A protein surface that mixes lysines with small hydrophobic side chains poses an awkward chemical problem: a binder has to cover the greasy parts while leaving each charge either paired or in water. The target here, a thioredoxin family protein from Bacillaceae, presented such a surface, mostly on helices, and the binder was a nanobody of 125 residues. All structures and effects on binding were predicted by computer, and none was measured.

Target sequence: MIEWTGEQAAKQILHEDRVMLYVYTPLCGTCQLAKKMITVIEAALPSLTIGMLDLNYSPQLARDFQIESVPCLLLFQKGKMVKRIYAFQSVEYLYHELKDWQ

Starting nanobody: QVQLVESGGGLVQAGGSLRLSCAASGFTVSNAIMAWFRRAPGKEREFVAAILWSEGLTYYADSVKGRFTISRDHAKNTVSLQMNSLRPEDTAVYYCAARDLDDDYYDYLNDFAYWGQGTRVTVSA

Folding the sequences together gives this model.
């Protein structure tokens, strides 16, 4: 994953056709497991690019994207959010959700 | 110093089995992702299998699912790959890799940081 500031994430969402954004905080216990799962997915799908964002440095994005909790994976297409994932059920589940986003 | 040492490679006929092992030293595996990758002649390195050490969750590439089993041994700090029903297409150098999330909290999430030298597996027709 690539660390983005809130400004970098907004620029990527505006200019790229497809954007995947992992949102976390450093003190989030479940974020470590989600990070491990995404790391395995990136290994299995090497053309996949995922931005990551520490919500502590971009708190307005929680309101703007209606983020209810972390960890959260946000999927954008043509500048619009098309999916919010809060339940990182399994690596298999995440693979199925992300395989077409290479 | 972190070390990953693979063993168990060799020559086997199609339909046979091999068990690869990877001994880890020089870091605490408890918050690690352990994985196997392979590189066939003339091809790019590809993912084979992973295990989340603490959680015990596993994932397999579609090409090996149902034939290969990744496992861990807490006492020996090892990860193993049981490879059954081997095919000529499984011929490759197999690499053990590790990601220790305690070393790289948020700055190095893109790559596995530690790699073994590899063990060669040859599957003859």
């Amino acid at each position: 994953m690539i660390e983005w500031t809130g400004e970098q994430a907004a620029k990527q969402i505006l200019h790229e056709d497809r954007v995947m954004l992992y949102v976390y905080t450093p003190l989030c216990g479940t974020c470590q497991l989600a990070k491990k799962m995404i790391t395995v997915i990136e290994a299995a799908l090497p053309s996949l690019t995922i931005g990551m964002l520490d919500l502590n440095y971009s708190p307005q994005l929680a309101r703007d994207f209606q983020i209810e909790s972390v960890p959260c994976l946000l999927l954008f297409q043509k500048g619009k959010m098309v999916k919010r994932i809060y339940a990182f059920q399994s690596v298999e589940y995440l693979y199925h959700e992300l395989k077409d986003w290479q | 110093q972190v070390q990953l040492v693979e063993s168990g490679g060799g020559l086997v006929q199609a339909g046979g089995s091999l068990r690869l092992s990877c001994a880890a030293s020089g870091f605490t595996v408890s918050n690690a992702i352990m994985a196997w990758f392979r590189r066939a002649p003339g091809k790019e390195r590809e993912f084979v299998a992973a295990i989340l050490w603490s959680e015990g969750l596993t994932y397999y590439a579609d090409s090996v699912k149902g034939r290969f089993t990744i496992s861990r041994d807490h006492a020996k700090n090892t990860v193993s790959l049981q490879m059954n029903s081997l095919r000529p297409e499984d011929t490759a150098v197999y690499y053990c890799a590790a990601r220790d999330l305690d070393d790289d909290y948020y700055d190095y999430l893109n790559d596995f940081a530690y790699w073994g030298q590899g063990t060669r597996v040859t599957v003859s027709a």

Numbering is sequential along each chain and follows no antibody scheme. In the starting model, the target's Lys36 was surrounded by the binder's Asn31, Ile33, Leu52, Glu55 and Leu101. Farther along the helix, the target's Val40, Ala43 and Ala44 formed a hydrophobic patch, covered by the binder's Ile33, Phe37, Phe47, Ala50 and Tyr59. Each step made one edit to the best design so far, called the reference, which at first was the starting nanobody.

The first step examined Y106M, in CDR3, and the predicted result was parity with the reference. Tyr106 had no lasting contact with the target, whereas methionine lay against the target's Glu3. The binder's Tyr108 also reached the target's Ile2, but contacts with the target's Met1 and a salt bridge to its Glu92 disappeared. These changes may have offset one another, and the edit was not kept.

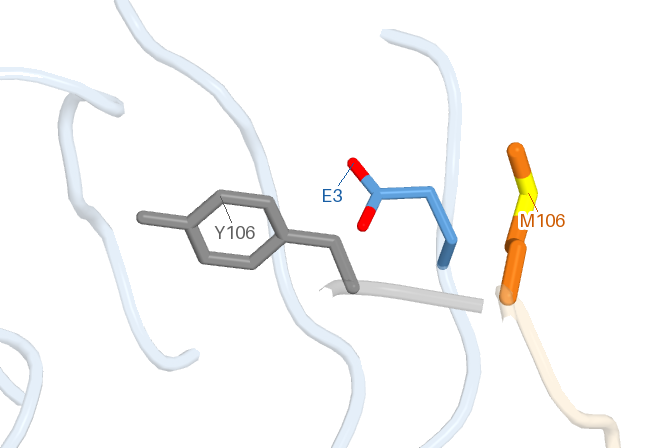
Y106M near the target's Glu3, with the old binder laid onto the new pose, the old side chain in gray, the new in orange and the target in blue. Here and below, any dashes link polar atoms that lie close in one sampled model; a bond that most other predictions lack is treated as absent in the text.

Variant L52K, in CDR2, behaved in the prediction as a severely compromised binder. Leu52 had rested against the target's Lys36, and with lysine in its place the nanobody could not be positioned reliably. A lysine's hydrocarbon stem makes a good partner for an aliphatic side chain, but a second positive charge beside it was probably repelled. Leucine stayed.

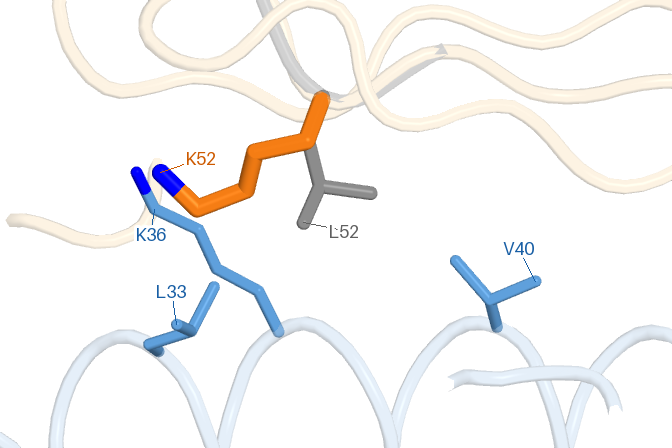
L52K laid onto the earlier design's pose, with the target's Leu33, Lys36 and Val40.

For L101W, in CDR3, the computed effect on binding was unfavorable. Leu101 lay across the target's Lys35 and Lys36, and tryptophan kept both while extending to the target's Gln32. The contacts alone did not explain the loss, though the bulky indole may have fitted poorly. The edit was discarded.

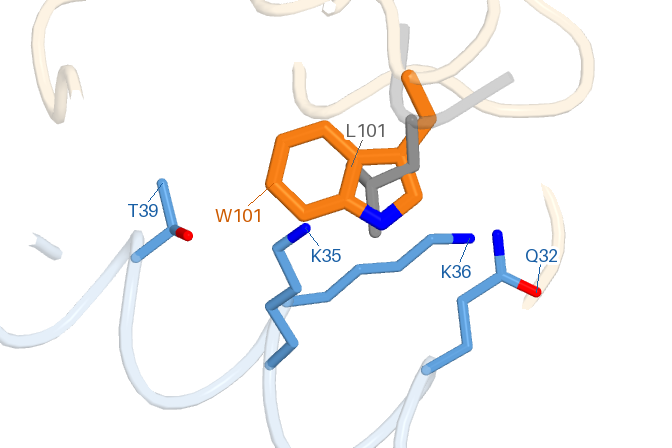
L101W with the target's Gln32, Lys35, Lys36 and Thr39.

Introduced into the reference, E55L produced a large loss in predicted binding. In CDR2, Glu55 had touched the target's Leu33 and formed a salt bridge with its Lys36. The variant gave no trustworthy complex to inspect, but leucine cannot pair with a charge, so the missing salt bridge was the likely cause. Glutamate was retained.

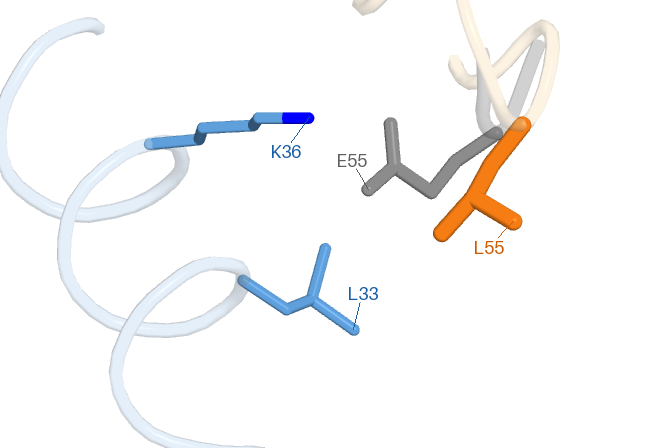
E55L laid onto the earlier design's pose, with the target's Leu33 and Lys36.

With L57I, also in CDR2, the binder was expected to bind more tightly. Leu57 only grazed the target's Leu33 and Met37, and isoleucine brushed its Val91 as well. Moving the branch nearer the backbone may have suited this hydrophobic rim. The contacts offered no firm explanation, however, since the binder's Asn110 let go of the target's Met1 and the binder's Arg99 approached the like charge of the target's Lys35. This variant became the reference.

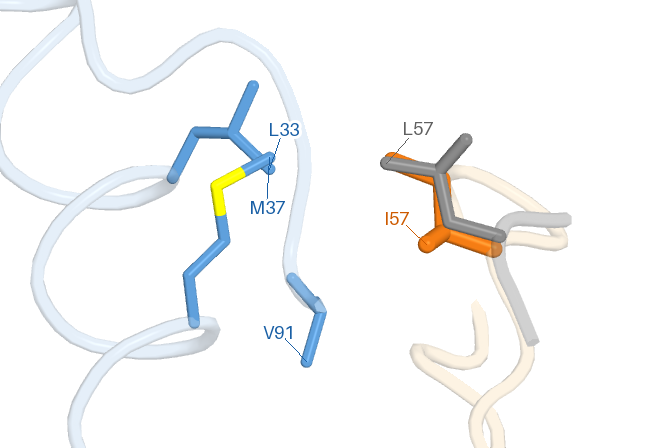
L57I with the target's Leu33, Met37 and Val91.

Given I33M, in CDR1, modelled binding dropped. Ile33 spanned the target's Lys36, Thr39 and Val40, while methionine gave up Lys36. The binder's Leu52 and Arg99 found new contacts, but its Phe37 and Ala50 parted from the target's Ala43 and Val40, respectively. A compact, branched side chain seemed to seat the helix better than a long, flexible one, and isoleucine stayed.

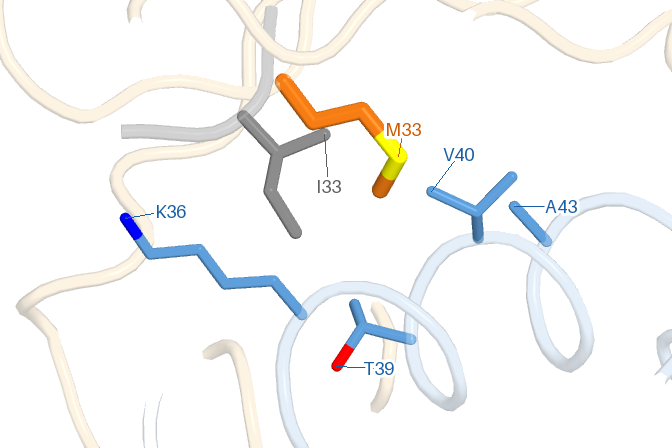
I33M with the target's Lys36, Thr39, Val40 and Ala43.

The next step tested S30D, in CDR1, and predicted binding matched the reference. Serine and aspartate alike merely skimmed the target's Lys36, although the binder's Asn110 regained its hydrogen bond to the backbone of the target's Met1. The new carboxylate formed no salt bridge, probably because it sat too far out, and it was not carried forward.

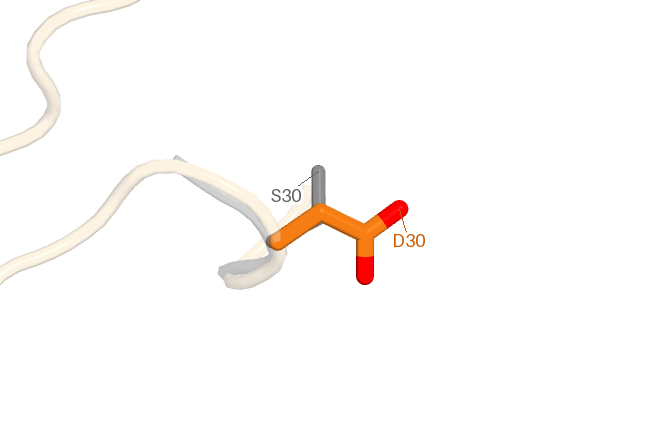
S30D on the binder, with no target residue close enough to be drawn.

Variant A50Q, in CDR2, was modelled as a much poorer binder. The methyl group of Ala50 had sat directly against the target's Val40, and with glutamine no dependable binding arrangement emerged. There was probably too little room above the valine for a longer side chain, so alanine remained.

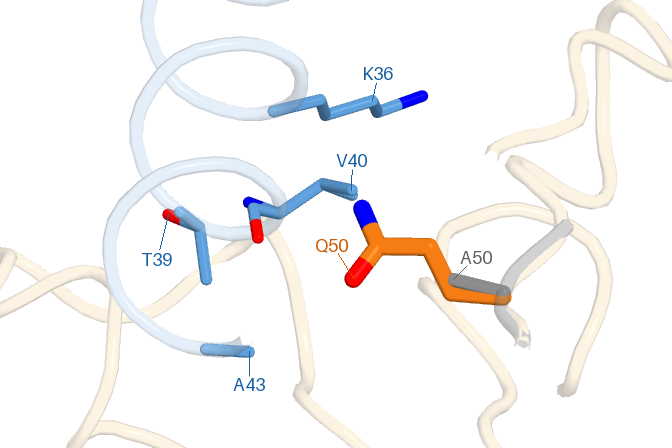
A50Q laid onto the earlier design's pose, with the target's Lys36, Thr39, Val40 and Ala43.

The predicted effect of Y59N, in CDR2, was strongly unfavorable. Tyr59 had linked the target's Val40 with its Val91, Glu92 and Tyr95 on another helix. The variant's placement was uncertain, but a short, polar amide presumably could not replace the broad face of an aromatic ring. The edit was rejected.

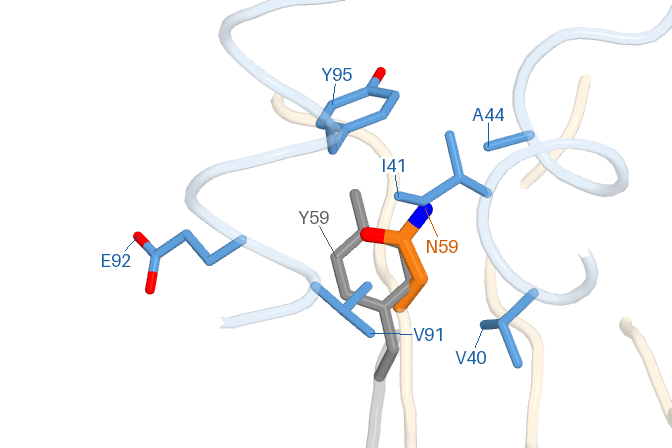
Y59N with the target's Val40, Ile41, Ala44, Val91, Glu92 and Tyr95.

Introduced again, now into the reference carrying L57I, L101W produced a loss in computed binding. As before, tryptophan added the target's Gln32 to the contacts that leucine made with the target's Lys35 and Lys36. In neither background did touching more of the target amount to a better design, and the reference stood.

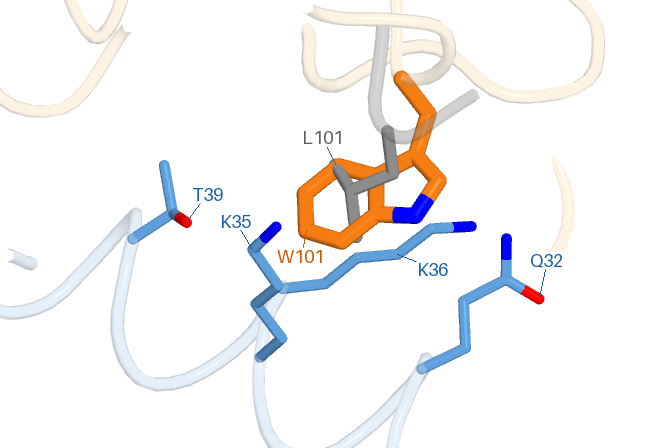
L101W in the L57I background, with the target's Gln32, Lys35, Lys36 and Thr39.

With L101F, the nanobody was predicted to bind more tightly. Phenylalanine kept leucine's contacts with the target's Lys35 and Lys36 and added its Thr39, where tryptophan had added Gln32. The binder's Asn110 also returned to the target's Met1. A single flat ring may have been the size needed to cover the lysine stems and reach toward the middle of the site. L101F joined L57I in the reference.

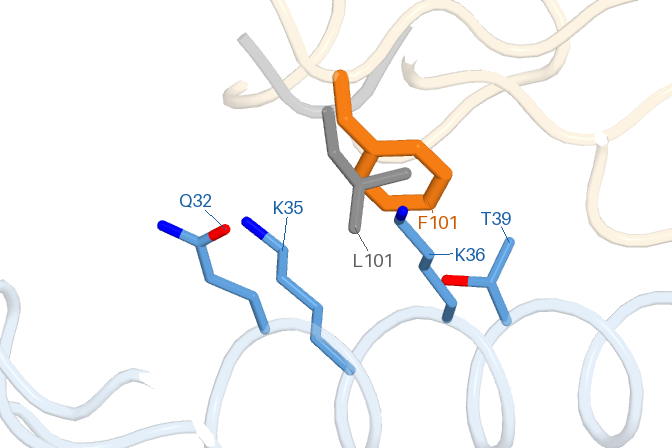
L101F with the target's Gln32, Lys35, Lys36 and Thr39.

Given A50L, predicted binding fell sharply. Where alanine had met the target's Val40, leucine left the complex without a credible geometry. Because a hydrophobic replacement fared as badly as the polar glutamine, size was the likelier problem in both cases. Ala50 was kept.

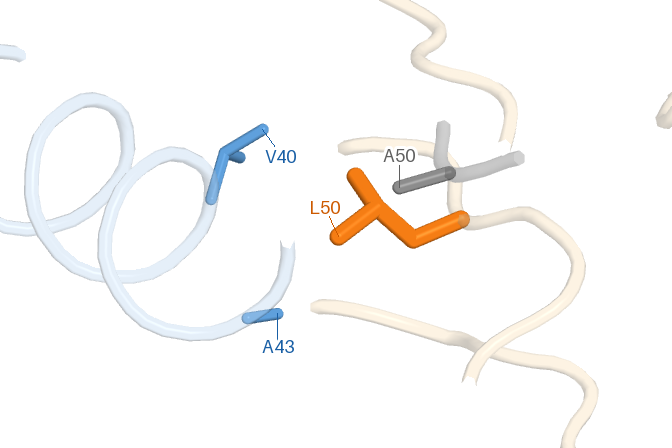
A50L with the target's Val40 and Ala43.

When F101N was examined, the computed result was a loss relative to the reference. Asparagine still touched the target's Lys36 but no longer its Lys35 or Thr39. The binder's Ile33 also left the target's Val40, and a salt bridge from the binder's Asp107 to the target's Lys35 broke. Together, the variants at position 101 suggested a need for hydrophobic surface with a limit on bulk. Phenylalanine stayed.

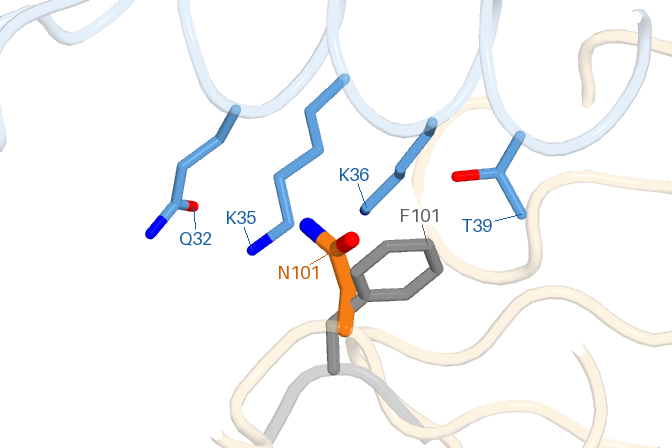
F101N with the target's Gln32, Lys35, Lys36 and Thr39.

Variant Y59F behaved in the model as an improved binder. Phenylalanine preserved tyrosine's contacts with the target's Val40, Val91, Glu92 and Tyr95 and also reached its Ala44. The two side chains differ only by a hydroxyl, whose removal may have let the ring settle deeper into the hydrophobic patch without burying a polar group. Y59F was added to the reference.

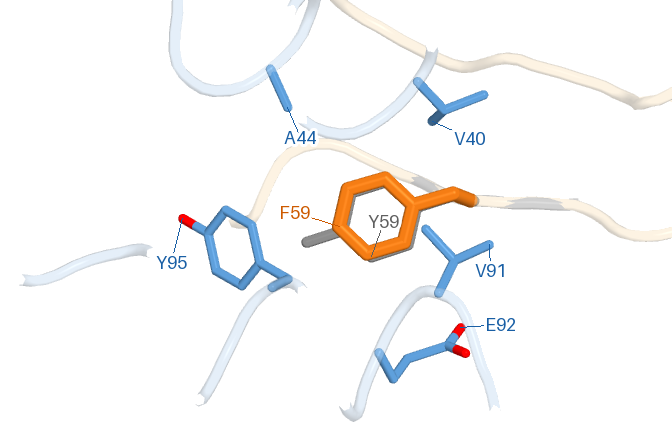
Y59F with the target's Val40, Ala44, Val91, Glu92 and Tyr95.

For F59W, the modelled effect on binding was unfavorable. Tryptophan held on to the target's Val40, Val91, Glu92 and Tyr95 but lost Ala44, the contact that phenylalanine had gained. The space between the helices appeared to suit a plain phenyl ring better than a larger or more polar group, and the reference was unchanged.

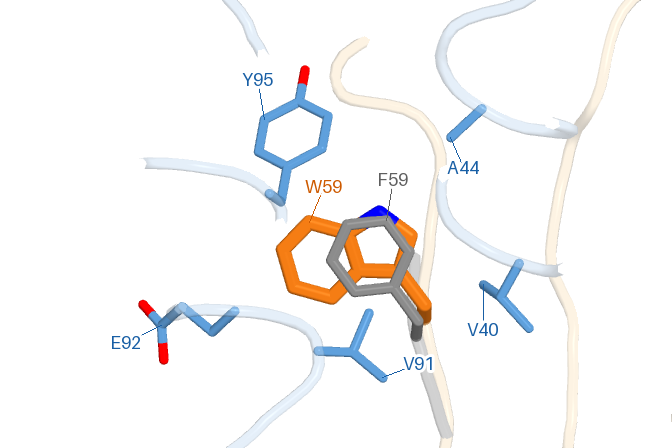
F59W with the target's Val40, Ala44, Val91, Glu92 and Tyr95.

Placed in the reference, N110Y produced no net change in predicted binding. In CDR3, Asn110 had leaned on the target's Met1 and made hydrogen bonds to that residue's backbone and to the target's Glu42. Tyrosine found no consistent partner, and the binder's Asp111 moved near the like charge of Glu42. Those hydrogen bonds apparently contributed little, as is common where water can substitute. The edit was not adopted.

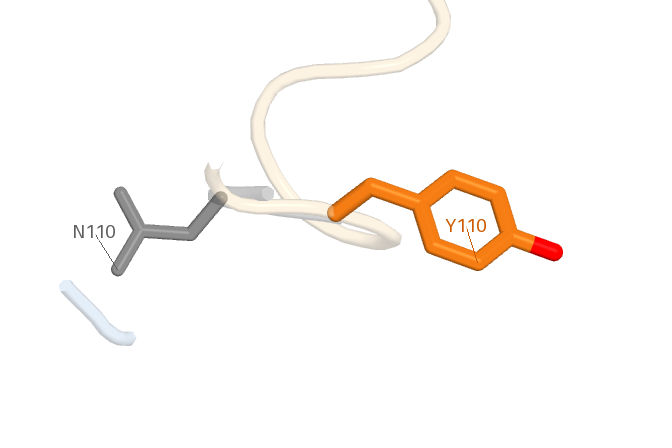
N110Y with the old binder laid onto the new pose and no target residue near enough to be drawn.

With L52V, the binder was expected to bind about as tightly as before. Valine maintained leucine's contact with the target's Lys36, while the binder's Phe112 replaced its Phe37 against the target's Ala43. Set beside L52K, this suggested that position 52 tolerated a shorter aliphatic group far better than a positive charge. Leucine remained in the reference.

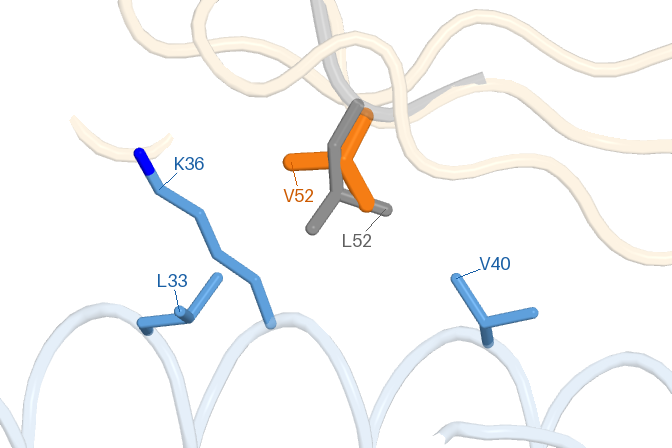
L52V with the target's Leu33, Lys36 and Val40.

Given I33E, computed binding declined. Glutamate made a hydrogen bond to the target's Thr39 and touched its Val40, but lost the target's Lys36 despite their opposite charges. As with methionine, the binder's Phe37 and Ala50 lost their contacts while others formed nearby, and a hydrogen bond from the binder's Asp62 to the target's Tyr95 also vanished. The shared pattern suggested that isoleucine's shape helped align the interface, and the edit was dropped.

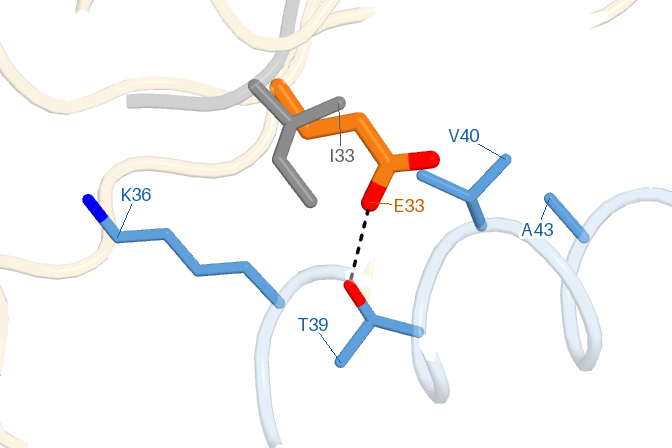
I33E with the target's Lys36, Thr39, Val40 and Ala43.

The best design overall carried L57I, Y59F and L101F. It was predicted to bind far better than the starting nanobody, and its interface was modelled with confidence.

Final nanobody: QVQLVESGGGLVQAGGSLRLSCAASGFTVSNAIMAWFRRAPGKEREFVAAILWSEGITFYADSVKGRFTISRDHAKNTVSLQMNSLRPEDTAVYYCAARDFDDDYYDYLNDFAYWGQGTRVTVSA

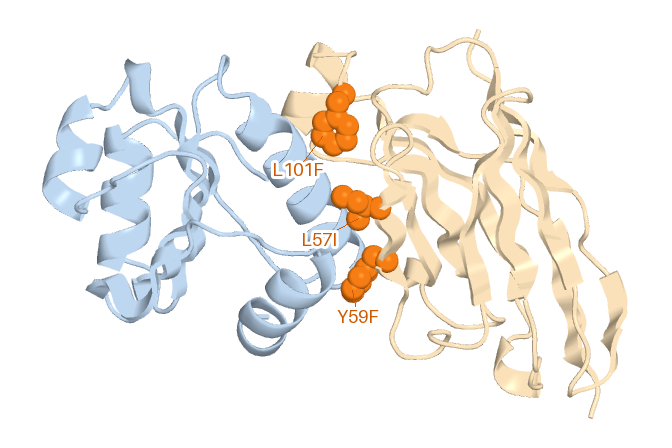
The whole final complex, with the target in pale blue, the binder in pale orange and the side chains changed by L57I, Y59F and L101F as orange spheres.

Against this target, the predictions favored closely fitted hydrophobic side chains backed by a well-placed negative charge. Phenylalanine was preferred at binder position 59, between the target's Val40, Ala44, Val91 and Tyr95, and at position 101, across the target's Lys35, Lys36 and Thr39. Around the target's Val40, the predictions favored a branched isoleucine at binder position 33 and a small alanine at 50, with another isoleucine at 57 on the rim. The target's Lys36 was best served by glutamate at binder position 55 and leucine or valine at 52, while the edits tried at 30, 106 and 110 made little difference. The choices to avoid, by these predictions, were a larger side chain at 50, a positive charge at 52, loss of the acid at 55, methionine or glutamate at 33, and either bulky tryptophan or small, polar asparagine at 59 and 101.